Scientist: The target is a JAB domain-containing protein from Pseudomonadota: MSEVTISDLASRYEHDLAAPERCGFVLPDGSVVEVQNICHEPADGFDIAAEDLLKYEDNAIASWHTHTGTDCNLTRDDLASFLNYPHLHHYIVGSDGVACYAVEQGRVVRAATYSSSRHAEEHPLRAD

The starting design is a 64-residue minibinder: GGKEYIVMFDPYGDPDVVIIEVYVRPADDPDAEPVLISEYISPVDDPNWQDNVRAVIEAYEAQQ

Computed backbone of the complex, before any changes:
Amino acid sequence: MSEVTISDLASRYEHDLAAPERCGFVLPDGSVVEVQNICHEPADGFDIAAEDLLKYEDNAIASWHTHTGTDCNLTRDDLASFLNYPHLHHYIVGSDGVACYAVEQGRVVRAATYSSSRHAEEHPLRAD
Amino acid sequence: GGKEYIVMFDPYGDPDVVIIEVYVRPADDPDAEPVLISEYISPVDDPNWQDNVRAVIEAYEAQQ
């Protein structure tokens, strides 16, 4: 379930978002698997080797990756990447938490809860 | 309750742009039909697109 996966990813990675970006998959039993980021510029993107894609993609229910020192919002590169894997959910771990994105009919979808307070740090229930 | 905002990034026929759609529904009613509050064409490489979506949400909230 996505809330359990969000909590698991946050507990594993949110405390250390230094370079390089980390990445991997979520398996049907909820297991989080990390794979090597082979991107040329791994502080600003991720890339997964063909061997790891062959091993995990058909069985995985989601991908995940971290953002180096920034929020979990969708970037242009993430948009393009997620559209190529419409059968997966996609998690981004950022400085403000973990977001889950889906792909539906060629669109990338993110649900978010918006607080009417712009002082998000005033809601300790979301603090680590 | 808060509100749940749903952002859709819909590829446009022109590869240089994307359609951004922002919807809202009550956070405690996941069966509620989301309501569109903004739809606009954005360059795919707009460095401010995340801030633009935040601005749309903040403007909507200010009117509530």

Where do they meet?

Colleague: The binder's first strand pairs with the target through backbone hydrogen bonds to V108, R110 and A112. Binder F9 packs against target L74 and V108, E21 forms a salt bridge with target R107, and the binder's helix rests against target Y114. All structures and binding effects here come from computation, not measurement.

Scientist: That design is our baseline. D16S, in a loop: keep or toss?

Colleague: Toss; predicted binding worsens. D16 has no steady target contact, and the variant has no reliable pose, so the cause is unclear.

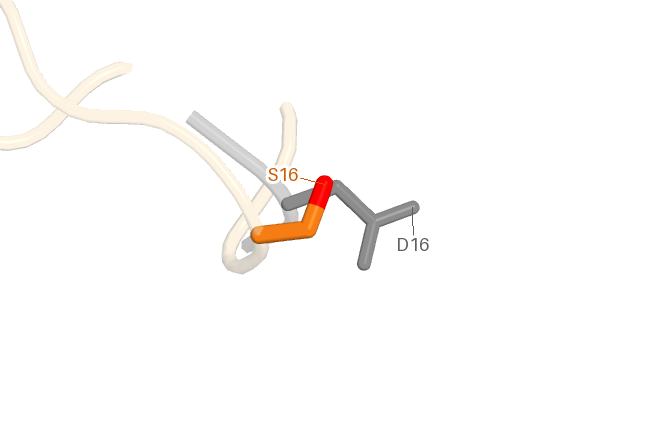
D16S, with no target residue near enough to draw; close-ups show old side chains gray, new ones orange and target residues blue. In every panel, a dashed line is a polar contact in that particular model; the text follows the consensus of the predictions, so the two can differ.

Scientist: Would binding be better or worse after D10A, in the first strand?

Colleague: Neither, it is predicted to be similar. Alanine packs against target R107 as aspartate does, so the charge seems dispensable here. The baseline stays.

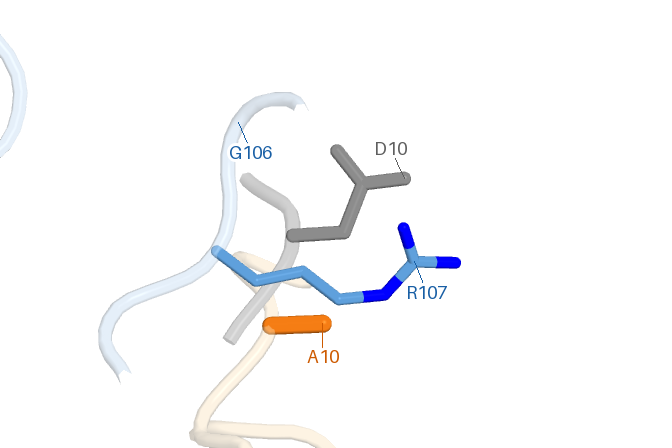
D10A beside target G106 and R107.

Scientist: Tell me what D10I does to affinity.

Colleague: It lowers predicted affinity, leaving no dependable pose. Since alanine is tolerated, isoleucine's branched bulk may fit poorly beside target R107.

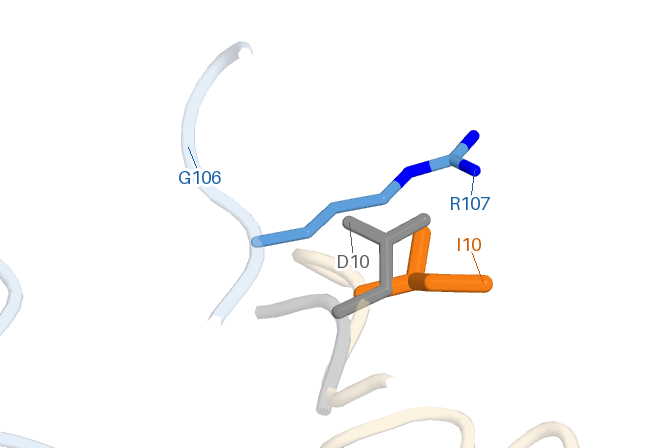
D10I beside target G106 and R107.

Scientist: Does W49Q, in the helix, make the binder stickier?

Colleague: No, about equally sticky in the model. W49 has no steady target contact, whereas glutamine touches target N73. Binder D45 also reaches target T75 and R76, without net benefit, so W49 stays.

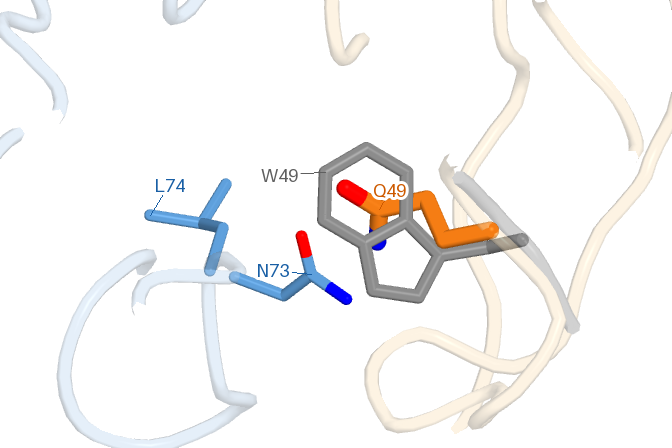
W49Q with target N73 and L74.

Scientist: Claim: D10G and the baseline bind about equally. True or false?

Colleague: False; the variant is predicted to bind worse, and its pose is uncertain. Glycine leaves no side chain to meet target R107 and may loosen the strand. Position 10 seems to suit something compact, but larger than glycine.

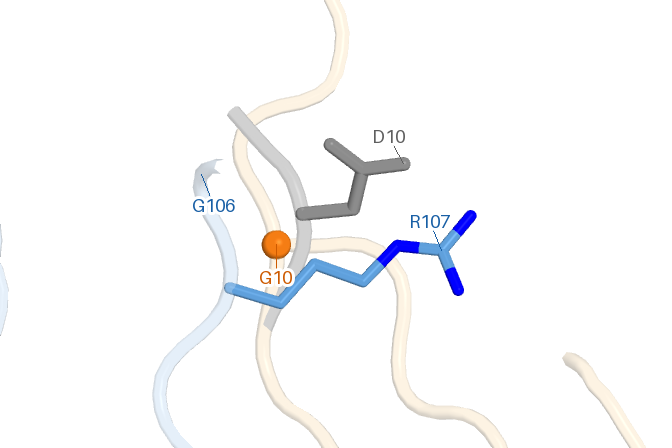
D10G beside target G106 and R107.

Scientist: Is F9V, in the first strand, bad news for binding?

Colleague: No, the prediction is neutral. Yet valine loses F9's packing on target L74 and V108 and its backbone hydrogen bond to V108. The binder docks differently, so this doesn't show that the ring is dispensable in the original pose. F9 stays.

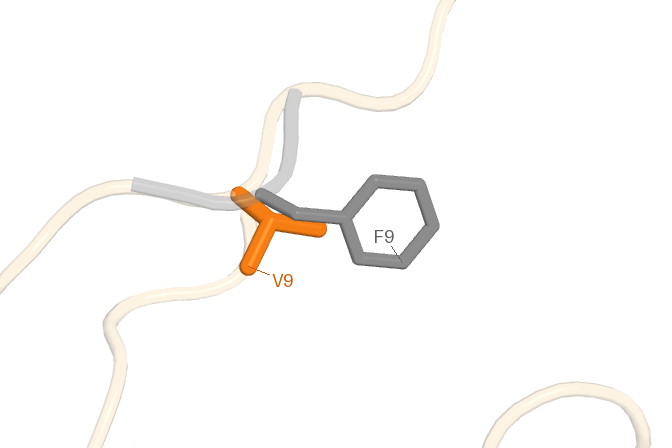
F9V, with no target residue near enough to draw.

Scientist: E61F, in the helix: keep or toss?

Colleague: Toss; computed binding worsens. E61 lies against target Y114. A phenyl ring could in principle stack there, but no trustworthy pose emerges.

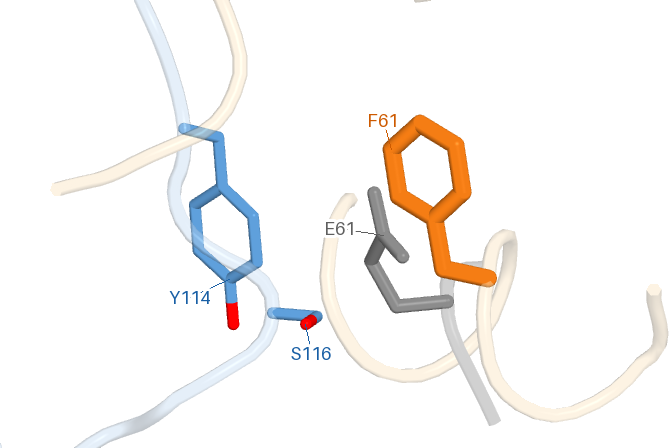
E61F near target Y114 and S116.

Scientist: Better or worse after E61R?

Colleague: Worse, the model says, again without a settled pose. Both replacements are larger and remove the negative charge; either feature might matter beside target Y114.

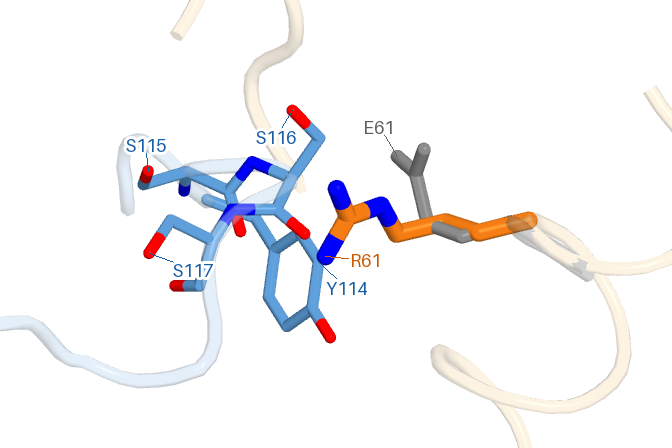
E61R near target Y114, S115, S116 and S117.

Scientist: Tell me what P11A, at the first strand's end, does to affinity.

Colleague: It lowers predicted affinity. Proline nestles against target L83, G106 and R107, while the alanine variant can't be placed reliably. The ring probably supplies both nonpolar surface and backbone rigidity.

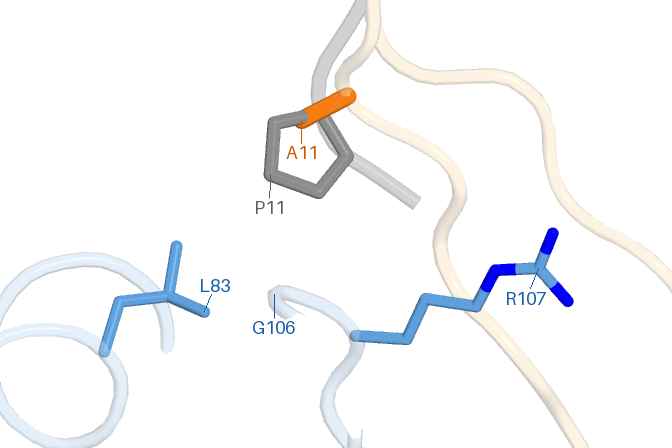
P11A with target L83, G106 and R107.

Scientist: Does M8G, in the same strand, make the binder stickier?

Colleague: Yes, far stickier by prediction. Methionine lies against target R107 and V109; glycine only grazes V108 and V109. The pose shifts, bringing binder V7 onto target A112 and F9 onto R110, while Y5 leaves target Y114. Removing the side chain may let the strand seat better. M8G joins the baseline.

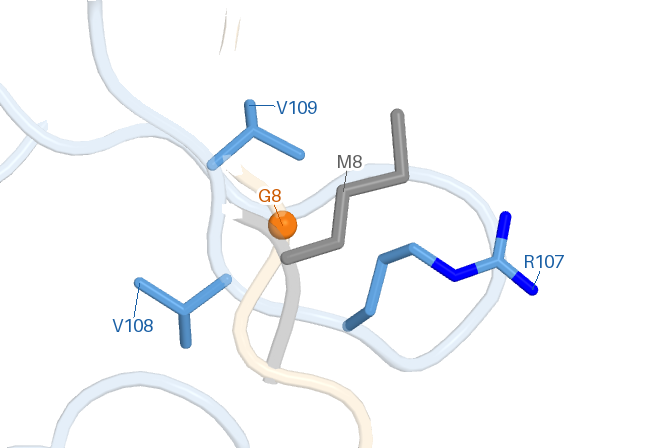
M8G with target R107, V108 and V109.

Scientist: Claim: Y5A, earlier in that strand, binds about as well as the new baseline. True or false?

Colleague: False; it is predicted to bind far worse. The backbone hydrogen bond to target A112 survives, but the pose moves and the new V7 and F9 packing disappears. The tyrosine may brace the binder in its favorable position.

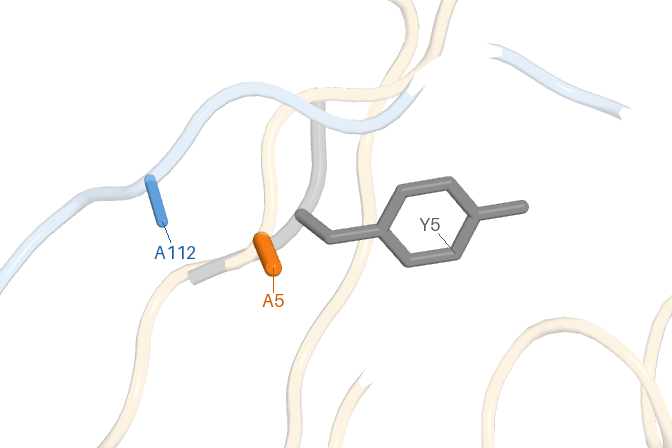
Y5A beside target A112.

Scientist: Is P15M, in the loop after that strand, bad news?

Colleague: No, good news: predicted binding rises. Proline touches target R76, whereas methionine reaches L79, A80 and L83. A long, flexible, nonpolar side chain plausibly suits this hydrophobic helix face. The baseline is now M8G/P15M.

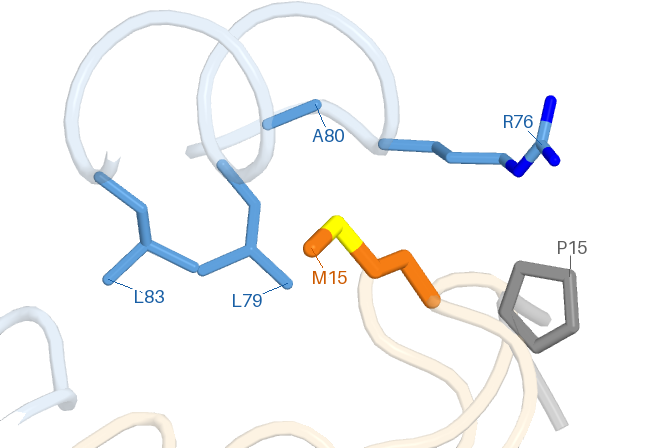
P15M with target R76, L79, A80 and L83.

Scientist: E21A, in the second strand: keep or toss?

Colleague: Toss; predicted binding worsens sharply. Alanine loses both the packing and the salt bridge with target R107, and binder M15 slips off target L83. That charge pair likely helps anchor the binder.

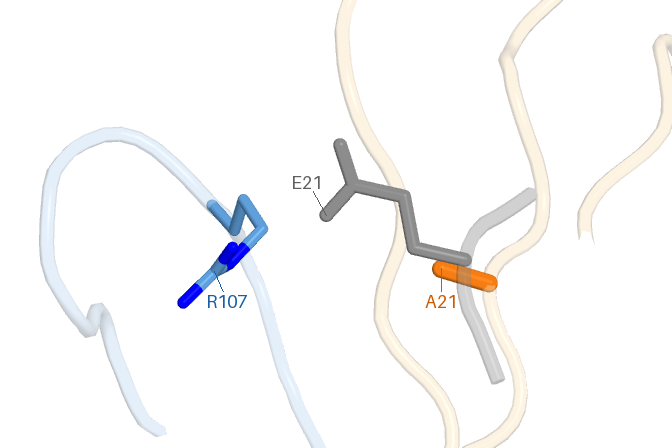
E21A with target R107.

Scientist: Better or worse after F9Y?

Colleague: Far worse, according to the prediction. Tyrosine keeps F9's contacts and adds a hydrogen bond to target N73. But the pose shifts, binder W49 loses its own bond to N73, and E21 no longer packs on target R107. Accommodating the hydroxyl may cost more than its bond repays.

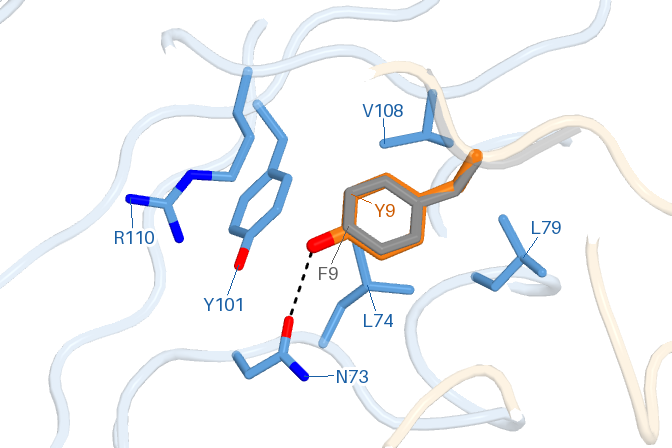
F9Y among target N73, L74, L79, Y101, V108 and R110.

Scientist: Tell me what Q50E, in the helix, does to affinity.

Colleague: It lowers computed affinity. In this baseline, glutamine packs against target Y114 and hydrogen bonds to it. Glutamate bonds to target T113 instead, apparently a poor trade.

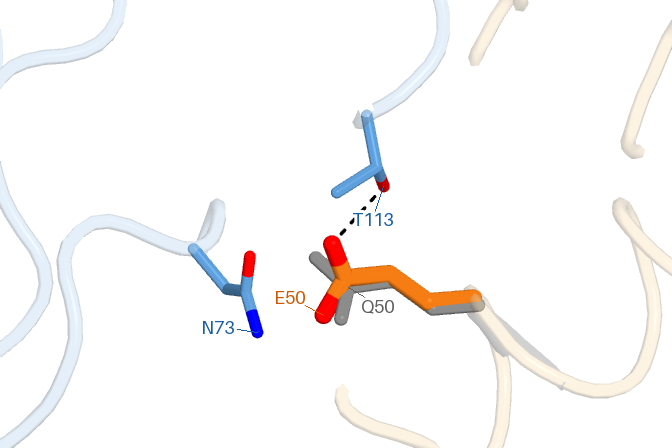
Q50E with target N73 and T113.

Scientist: Does the loop change D14S make the binder stickier?

Colleague: Yes, it is predicted to be stickier. Aspartate only brushes target R76, and serine makes no steady contact, but binder M15 and D16 now pack against R76. The benefit is probably indirect, through the loop settling differently. D14S joins the baseline.

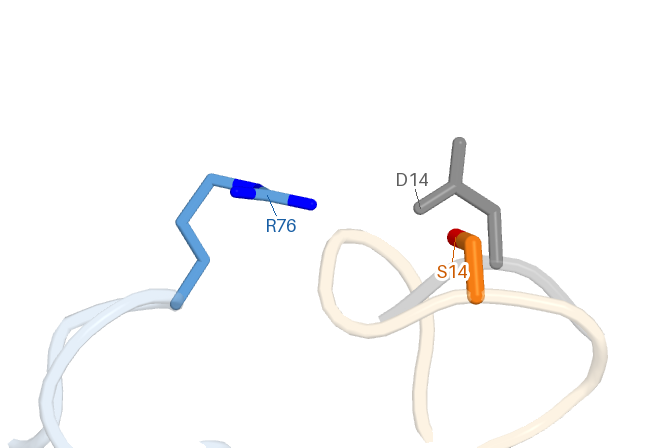
D14S near target R76.

Scientist: Claim: K3P, at the first strand's start, and the baseline bind about equally. True or false?

Colleague: True, as modelled. Neither residue holds a contact with the target, and K3 stays.

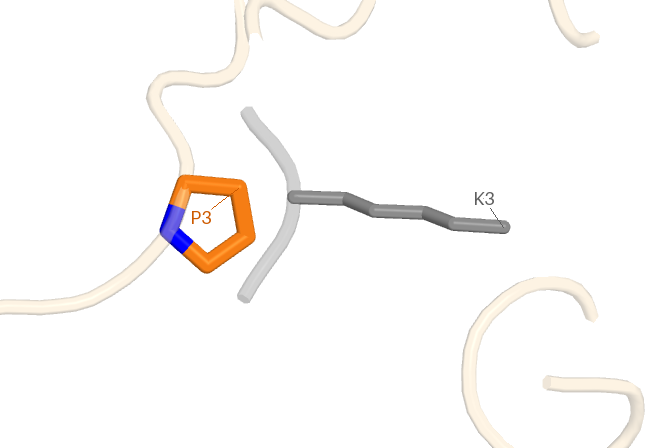
K3P, with no target residue near enough to draw.

Scientist: Is A27G, in another loop, bad news?

Colleague: No, it's predicted to be neutral. Neither alanine nor glycine engages the target, so the baseline stands.

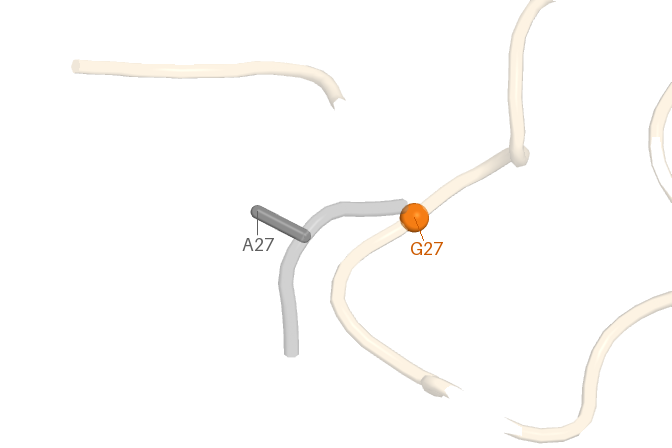
A27G, with no target residue near enough to draw.

Scientist: A27Q: keep or toss?

Colleague: Either; predicted binding is unaffected. Even the longer glutamine finds no lasting target contact, so A27 remains.

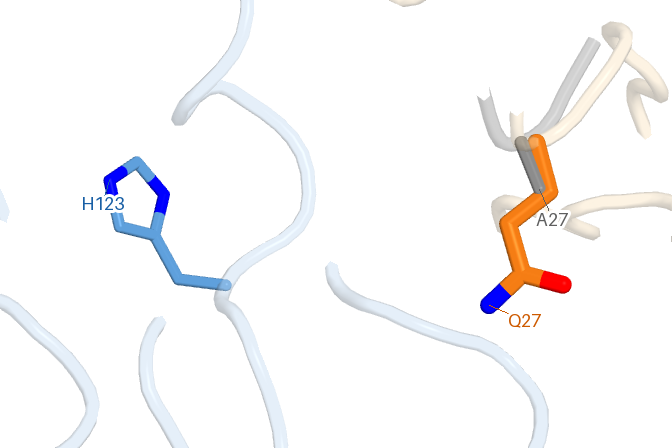
A27Q near target H123.

Scientist: Which design comes out best overall?

Colleague: M8G/D14S/P15M, which has a confidently modelled interface and is predicted to bind far better than the start: GGKEYIVGFDPYGSMDVVIIEVYVRPADDPDAEPVLISEYISPVDDPNWQDNVRAVIEAYEAQQ

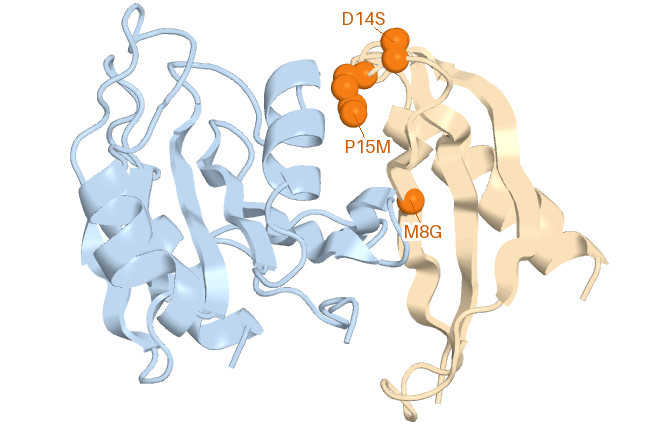
The final complex, with the target pale blue, the binder pale orange and changed side chains as orange spheres.

Scientist: So what does this target want from a binder?

Colleague: The predictions favor a strand whose positions 5, 7 and 9 pair with target A112, R110 and V108. They favor tyrosine at 5, glycine over methionine at 8, and phenylalanine at 9 against target L74, V108 and R110. The target's helix suits nonpolar P11 and M15 against L79 and L83. Its arginines take acidic partners: E21 and the more replaceable D10 at R107, and D16 at R76, with serine preferred at 14. Positions 3 and 27 look tolerant.

They disfavor trimming Y5, P11 or E21 to alanine, adding a hydroxyl at 9, and isoleucine or glycine at 10. D16S, Q50E and bulky replacements for E61 also look best avoided. An extra contact is no guarantee of better predicted binding; how the whole binder sits seems to matter more.